# Mutating a helical minibinder against endoribonuclease YbeY

The target was endoribonuclease YbeY from Verrucomicrobiota: MPAAKLPSPHVHNHQRKHKLDTRWLKKVAKAALPECLSAAKSADAPLHQLEEIEISLISDEEIARVHGEFLEDPTPTDVITFHHGEILISTDTAESQGSENGNSVADETALYIIHGLMHLGGWDDHEAEEAAEMARIQEGIWKKALGKGS

The starting design was an 89-residue minibinder: MYSEEEQKKVLAILRKEADAIVAYGSGLAEETKSPKIKKEFLFYVMMAKRLMEDAEYEVKSKDPKEVKEEFLEKFARVKRKIEKIAAQQ

The site on the target combined polar strands (His10, His12, Glu52, Glu54, Ser56, Glu86) with a hydrophobic patch (Val66, Phe70, Phe82, Leu88). Target loops supplied His14, Arg16, Glu51 and His84, and a helix supplied Glu62. The binder's second helix ran from the hydrophobic patch to target Arg16, while its third helix faced the strands.

All structures and changes in binding described here were computed by a predictive model, and none was measured experimentally. Each mutant was compared with the parent sequence, meaning the best design up to that point.

## Glu53→Arg

Glu53→Arg, in the binder's second helix, decreased predicted affinity. The glutamate had only grazed target Arg16, whereas the arginine formed a salt bridge with target Glu62. That gain does not explain the result, though an added positive charge near target Arg16 may have been unfavorable.

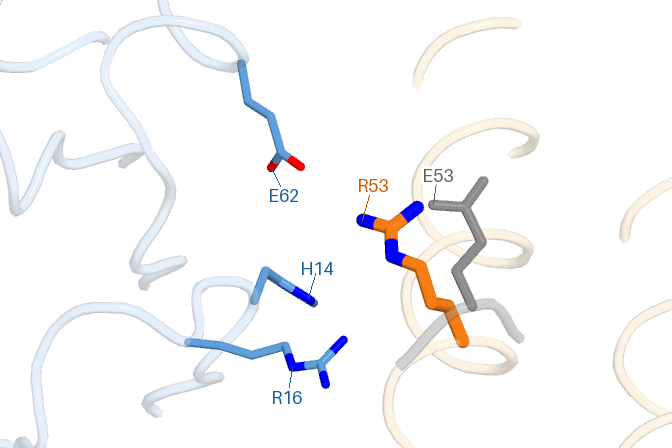
Glu53→Arg, with the old side chain in gray, the new one in orange, and target His14, Arg16 and Glu62 in blue. Here and below, any dashes link polar atoms that lie close in one sampled model; the description keeps to bonds found in a majority of the models.

## Tyr57→His

The Tyr57→His mutant ranked about level with the parent sequence and was not kept. Like tyrosine, histidine lay against target Arg16, and it added a hydrogen bond to that residue. Either ring seemed an adequate partner for the arginine.

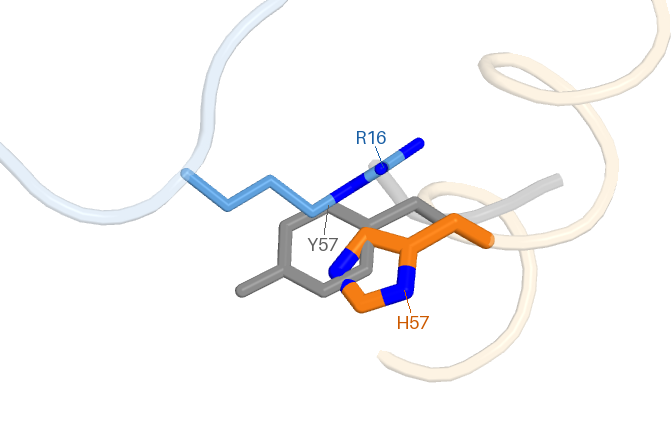
Tyr57→His beside target Arg16.

## Tyr44→His + Arg77→Leu

Tyr44→His + Arg77→Leu came out behind in the prediction. Binder Tyr44 had hydrogen-bonded to target His84 and Glu86, which the shorter histidine hardly reached. In the third helix, leucine still touched target His10 but gave up arginine's hydrogen bond to it and the salt bridges to target Glu52 and Glu54. Either mutation could have been responsible.

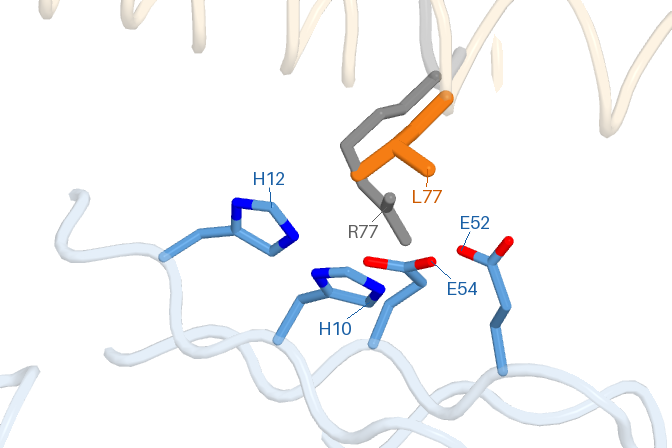
Arg77→Leu with target His10, His12, Glu52 and Glu54.

## Glu40→Ser

Predicted affinity was essentially unchanged by Glu40→Ser, so the parent sequence stayed. The second-helix glutamate had rested against target His84, while the small serine made no lasting contact. The glutamate's contact therefore appeared dispensable.

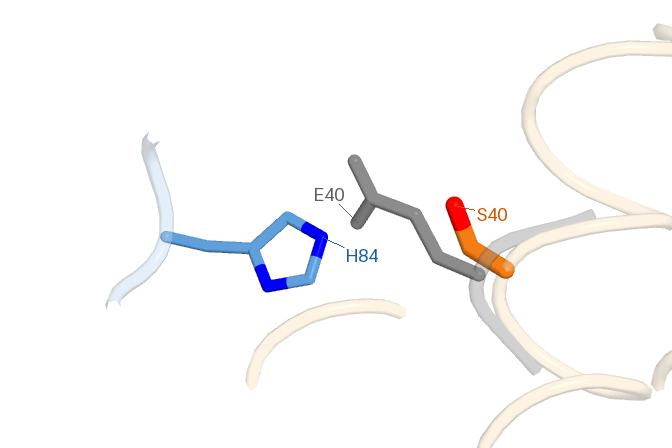
Glu40→Ser near target His84.

## Tyr44→Leu + Arg50→Gly + Glu53→Tyr

With Tyr44→Leu + Arg50→Gly + Glu53→Tyr, the design ranked far lower. It could not be placed reliably on the target, so its contacts are unknown. The mutations removed side chains that had hydrogen-bonded to target His84, Glu86 and the His14 backbone. Glycine may also have destabilized the second helix, but these effects cannot be separated.

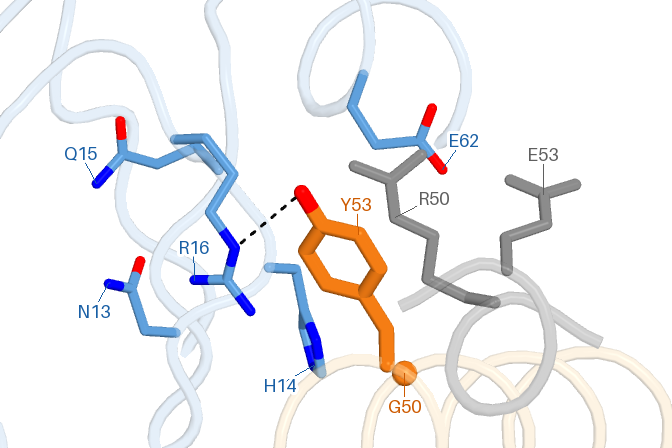
Arg50→Gly + Glu53→Tyr with target Asn13, His14, Gln15, Arg16 and Glu62.

## Tyr44→Thr + Arg77→Leu

Tyr44→Thr + Arg77→Leu caused a large decrease in predicted affinity. No dependable binding arrangement emerged. The earlier mutant carrying Arg77→Leu had suffered less with histidine at binder position 44, which suggests that short, branched threonine was a poorer substitute for tyrosine than another polar ring.

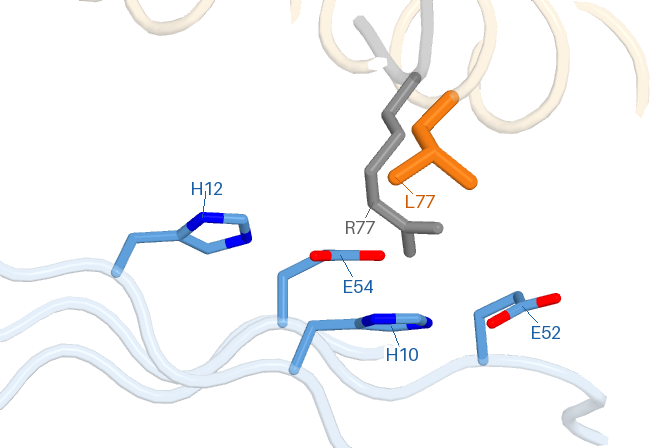
Arg77→Leu shown with target His10, His12, Glu52 and Glu54.

## Tyr57→Arg

Tyr57→Arg ranked lower than the parent sequence. The ring's contact with target Arg16 disappeared, the new arginine found no stable partner, and binder Asp54 lost its salt bridge to target Arg16. Repulsion between the two arginines plausibly disturbed this end of the interface.

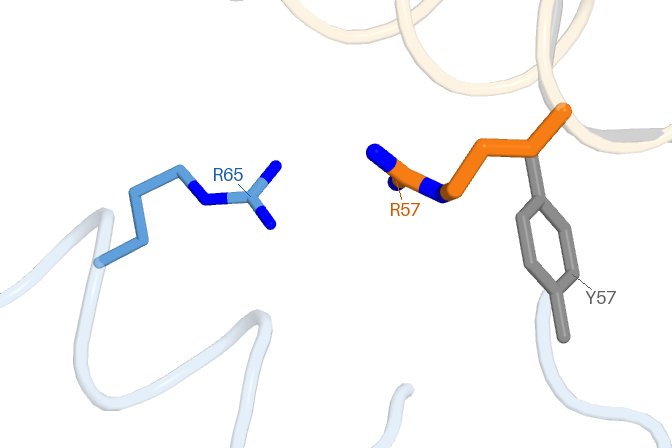
Tyr57→Arg with target Arg65, the old binder superimposed on the new pose.

## Lys8→Glu + Lys39→Leu + Phe71→Gln

Lys8→Glu + Lys39→Leu + Phe71→Gln came out about even and was set aside. Binder positions 8 and 71, in the first and third helices, had no persistent target contact before or after. Position 39 exchanged a salt bridge with target Glu72 for nonpolar contact with target Phe70, and binder Arg77 lost its bridge to target Glu52. Gains and losses may have balanced.

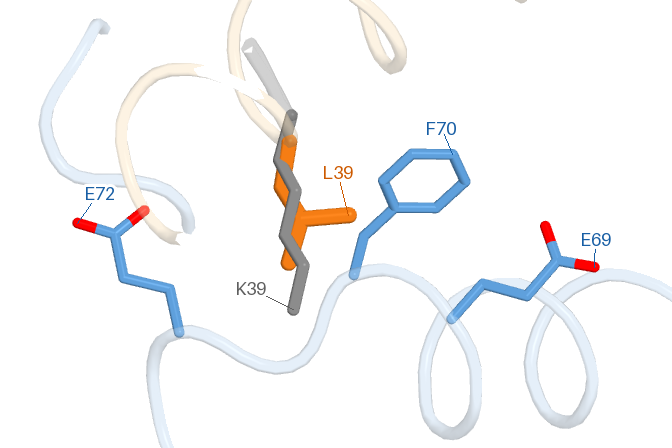
Lys39→Leu with target Glu69, Phe70 and Glu72.

## Lys39→Met + Leu42→Phe + Tyr57→Trp

The ranking hardly moved with Lys39→Met + Leu42→Phe + Tyr57→Trp, and the parent sequence was retained. Methionine reached target Phe70 and Phe82, phenylalanine made fuller contact with target Phe70, and tryptophan kept a ring against target Arg16. However, the bridge to target Glu72 and binder Tyr44's hydrogen bond to target His84 were lost, perhaps offsetting the added hydrophobic contact.

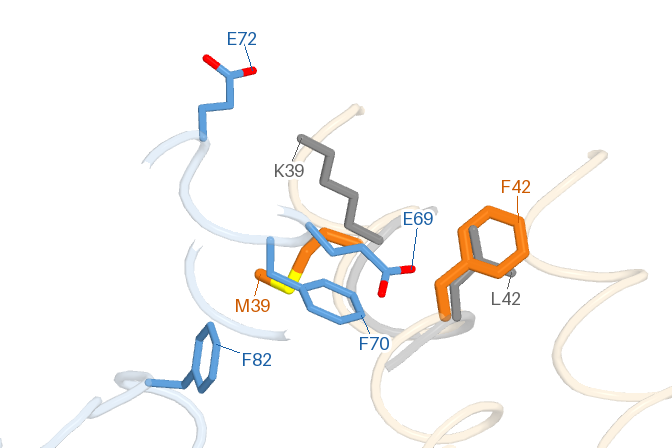
Lys39→Met + Leu42→Phe with target Glu69, Phe70, Glu72 and Phe82.

## Lys81→His

Lys81→His left predicted affinity about the same and was not adopted. This third-helix position stayed against target Glu54, with a hydrogen bond replacing the salt bridge. Binder Lys84 gained a bridge to target Glu51, which may have compensated.

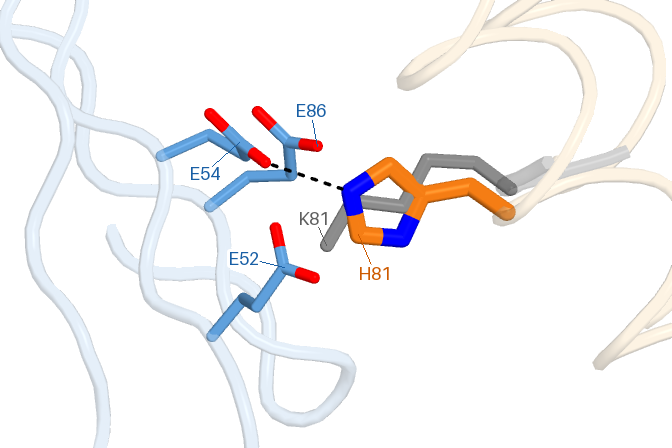
Lys81→His among target Glu52, Glu54 and Glu86.

## Arg50→Tyr

Arg50→Tyr greatly increased predicted affinity, and this mutant became the parent sequence. Arginine, in the second helix, had hydrogen-bonded to the backbone of target His14 but sat close to the like charge of target Arg65. Tyrosine lay against target His14 and Glu62 and hydrogen-bonded to the latter. A neutral ring with a hydroxyl probably relieved the repulsion while fitting both neighbors.

Binder Glu53 and Asp54 also settled against target His14. In the third helix, Lys81 gained a salt bridge to target Glu86 as Arg77 lost one to target Glu52.

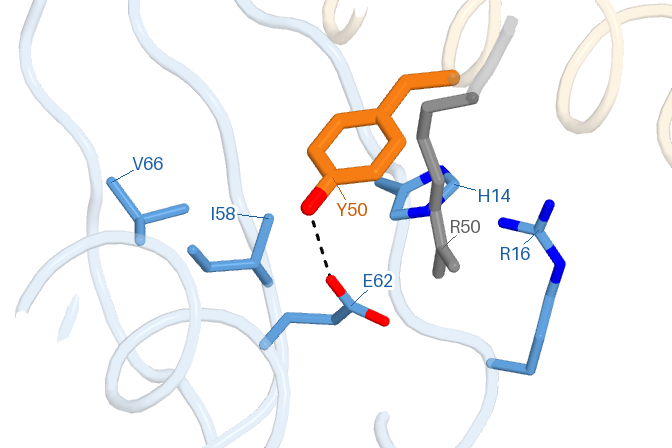
Arg50→Tyr with target His14, Arg16, Ile58, Glu62 and Val66.

## Asp54→Gln

The prediction put Asp54→Gln far behind the new parent sequence. Aspartate had made a hydrogen bond to target His14 and a salt bridge to target Arg16. The longer, neutral glutamine kept neither, although it still touched the histidine. Other binder residues lost contacts with target His12, His14 and His84, suggesting that the short acid helped position the whole binder.

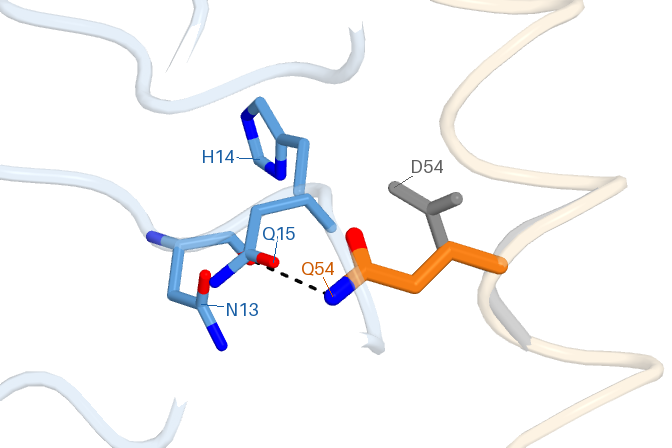
Asp54→Gln with target Asn13, His14 and Gln15, the old binder overlaid on the new pose.

## Glu40→Pro + Leu51→Met + Lys74→Asn

Predicted affinity decreased sharply with Glu40→Pro + Leu51→Met + Lys74→Asn. Binder Lys74 had leaned on target His12 and hydrogen-bonded to it, while asparagine only brushed it. Binder positions 40 and 51 lost their faint contacts with target His84 and His12, respectively. Proline may also have strained the second helix, so the blame cannot be assigned to one mutation.

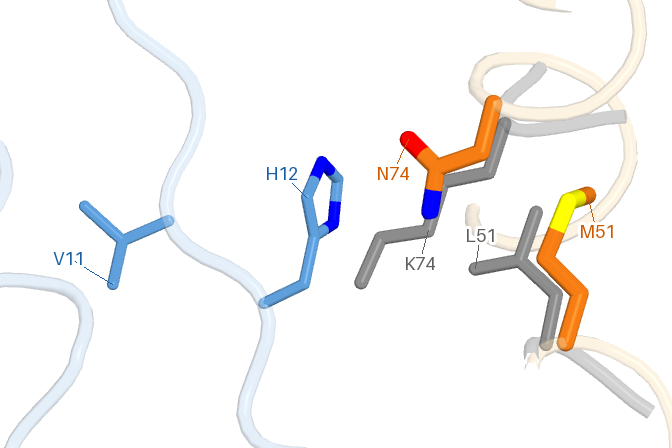
Leu51→Met + Lys74→Asn near target Val11 and His12.

## Tyr50→Glu + Arg77→Ser

Tyr50→Glu + Arg77→Ser ranked much lower. Glutamate formed a salt bridge with target Arg65, but it lost the ring's contacts and brought negative charge close to target Glu62. Serine gave up arginine's bridge to target Glu54 and its contact with target His10. Both mutations may have contributed; at binder position 50, either sign of charge had now met a like-charged neighbor.

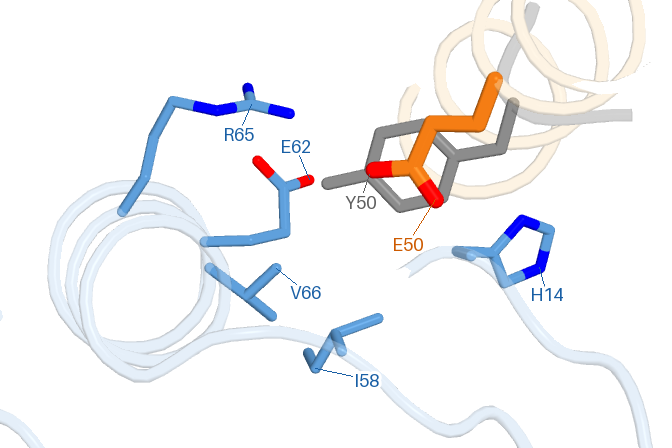
Tyr50→Glu with target His14, Ile58, Glu62, Arg65 and Val66.

## Met47→Lys + Arg80→Lys

Met47→Lys + Arg80→Lys came out ahead in the prediction, and both mutations were carried forward. Methionine had only skimmed target Ser56 and Glu86, whereas lysine hydrogen-bonded to the first and formed a salt bridge with the second. Binder position 80, previously without a regular partner, bridged to target Glu51.

Meanwhile, binder Lys81 traded its bridges to target Glu54 and Glu86 for a hydrogen bond to the backbone of target His84. Both new lysines seemed suited to this acidic surface, but neither was tested alone.

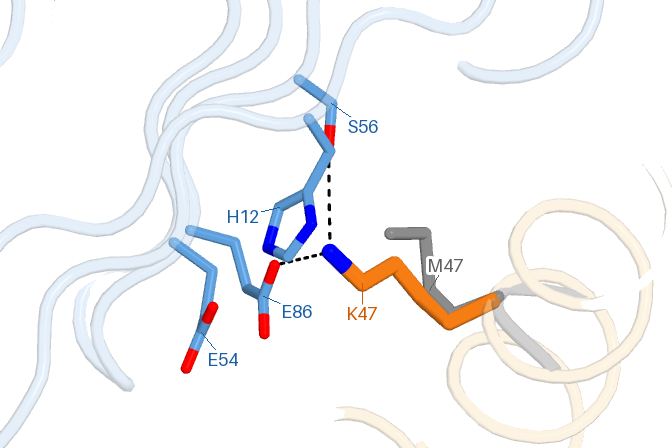
Met47→Lys with target His12, Glu54, Ser56 and Glu86.

## Phe43→Tyr + Tyr57→Glu

Phe43→Tyr + Tyr57→Glu produced a steep decrease in predicted affinity. The contacts do not account for it: tyrosine kept phenylalanine's partners and added a hydrogen bond to target Glu86, and glutamate still touched target Arg16. Burying a hydroxyl by the hydrophobic patch or removing the ring at binder position 57 could each have been costly.

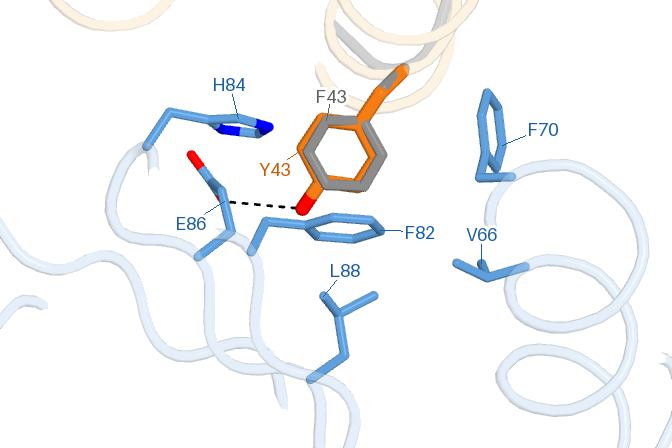
Phe43→Tyr among target Val66, Phe70, Phe82, His84, Glu86 and Leu88.

## Tyr50→Arg

Tyr50→Arg, which restored the starting residue, ranked far lower. Arginine stayed against target His14 and replaced the hydrogen bond to target Glu62 with a salt bridge, but it again approached target Arg65. This supported the inference that a neutral ring suits the space between opposite charges better than a charged side chain does.

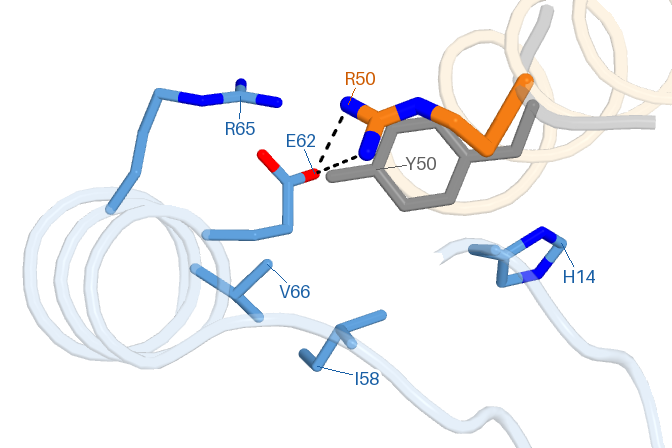
Tyr50→Arg with target His14, Ile58, Glu62, Arg65 and Val66.

## Glu40→Met + Leu51→His + Ile85→Val

Glu40→Met + Leu51→His + Ile85→Val increased predicted affinity and became the parent sequence. Methionine rested against target His84, which glutamate had no longer been holding, and histidine made fuller contact with target His12 than leucine had. Neither residue at binder position 85 engaged the target.

Binder Lys74 regained a hydrogen bond to target His12, and binder Lys81 left the target His84 backbone to bridge to target Glu54, while binder Tyr44 lost its hold on target Glu86. A closer fit around the target histidines may explain the gain, though no single mutation can be credited.

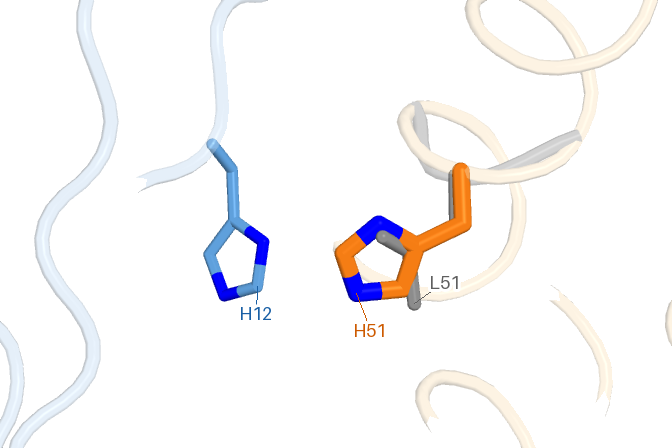
Leu51→His beside target His12.

## Glu53→Tyr

The Glu53→Tyr mutant fell behind in the prediction. In this parent sequence, the glutamate lay against target His14 and hydrogen-bonded to it, whereas tyrosine made only glancing contact with target Arg16. Losing the histidine interaction probably contributed to the drop.

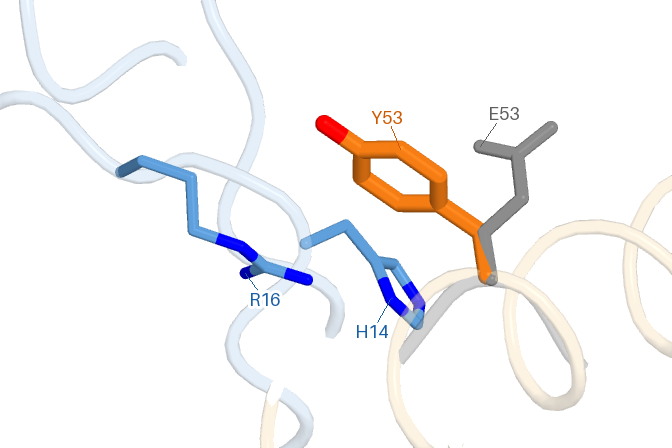
Glu53→Tyr near target His14 and Arg16.

## The resulting design

The best design carried Glu40→Met + Met47→Lys + Arg50→Tyr + Leu51→His + Arg80→Lys + Ile85→Val. It ranked far higher than the starting design, and its interface was predicted with confidence.

Its sequence was: MYSEEEQKKVLAILRKEADAIVAYGSGLAEETKSPKIKKMFLFYVMKAKYHMEDAEYEVKSKDPKEVKEEFLEKFARVKKKIEKVAAQQ

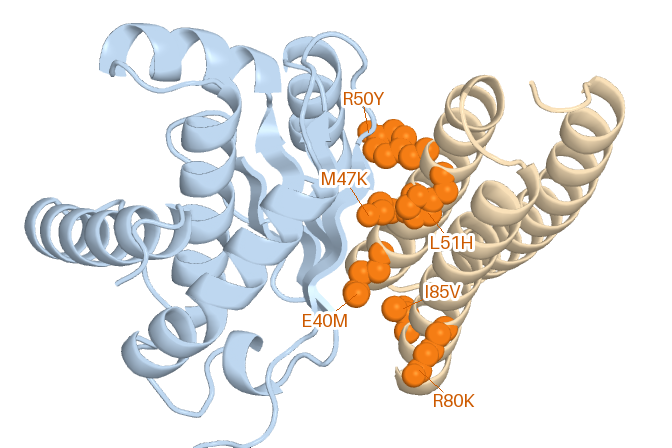
The whole final complex, with the target in pale blue, the binder in pale orange and the mutated side chains as orange spheres.

## What the predictions favored against YbeY

The clearest preferences lay in the binder's second helix. The predictions favored tyrosine at position 50, against target His14 and Glu62, and aspartate at 54, linking target His14 and Arg16. Glutamate at 53 outranked arginine and tyrosine, while position 57 accepted tyrosine, histidine or, in a combined mutant, tryptophan.

Binder Leu42, Phe43 and Met46 covered the hydrophobic patch, and binder Tyr44 hydrogen-bonded to target His84. Long, basic side chains at binder positions 47, 77 and 81 met target Glu54 and Glu86, and binder Lys74 held target His12. Binder Met40, Lys47, His51 and Lys80 arrived in favored combinations, so their individual value remained uncertain.

The predictions argued against a charge at binder position 50, glutamine at 54 and arginine at 57. Combined mutants also cautioned against shortening binder residues 44, 74 or 77, adding a hydroxyl at 43, or putting glycine or proline in the second helix. An extra hydrogen bond or salt bridge did not by itself ensure higher predicted affinity, especially when the new side chain sat beside a like charge.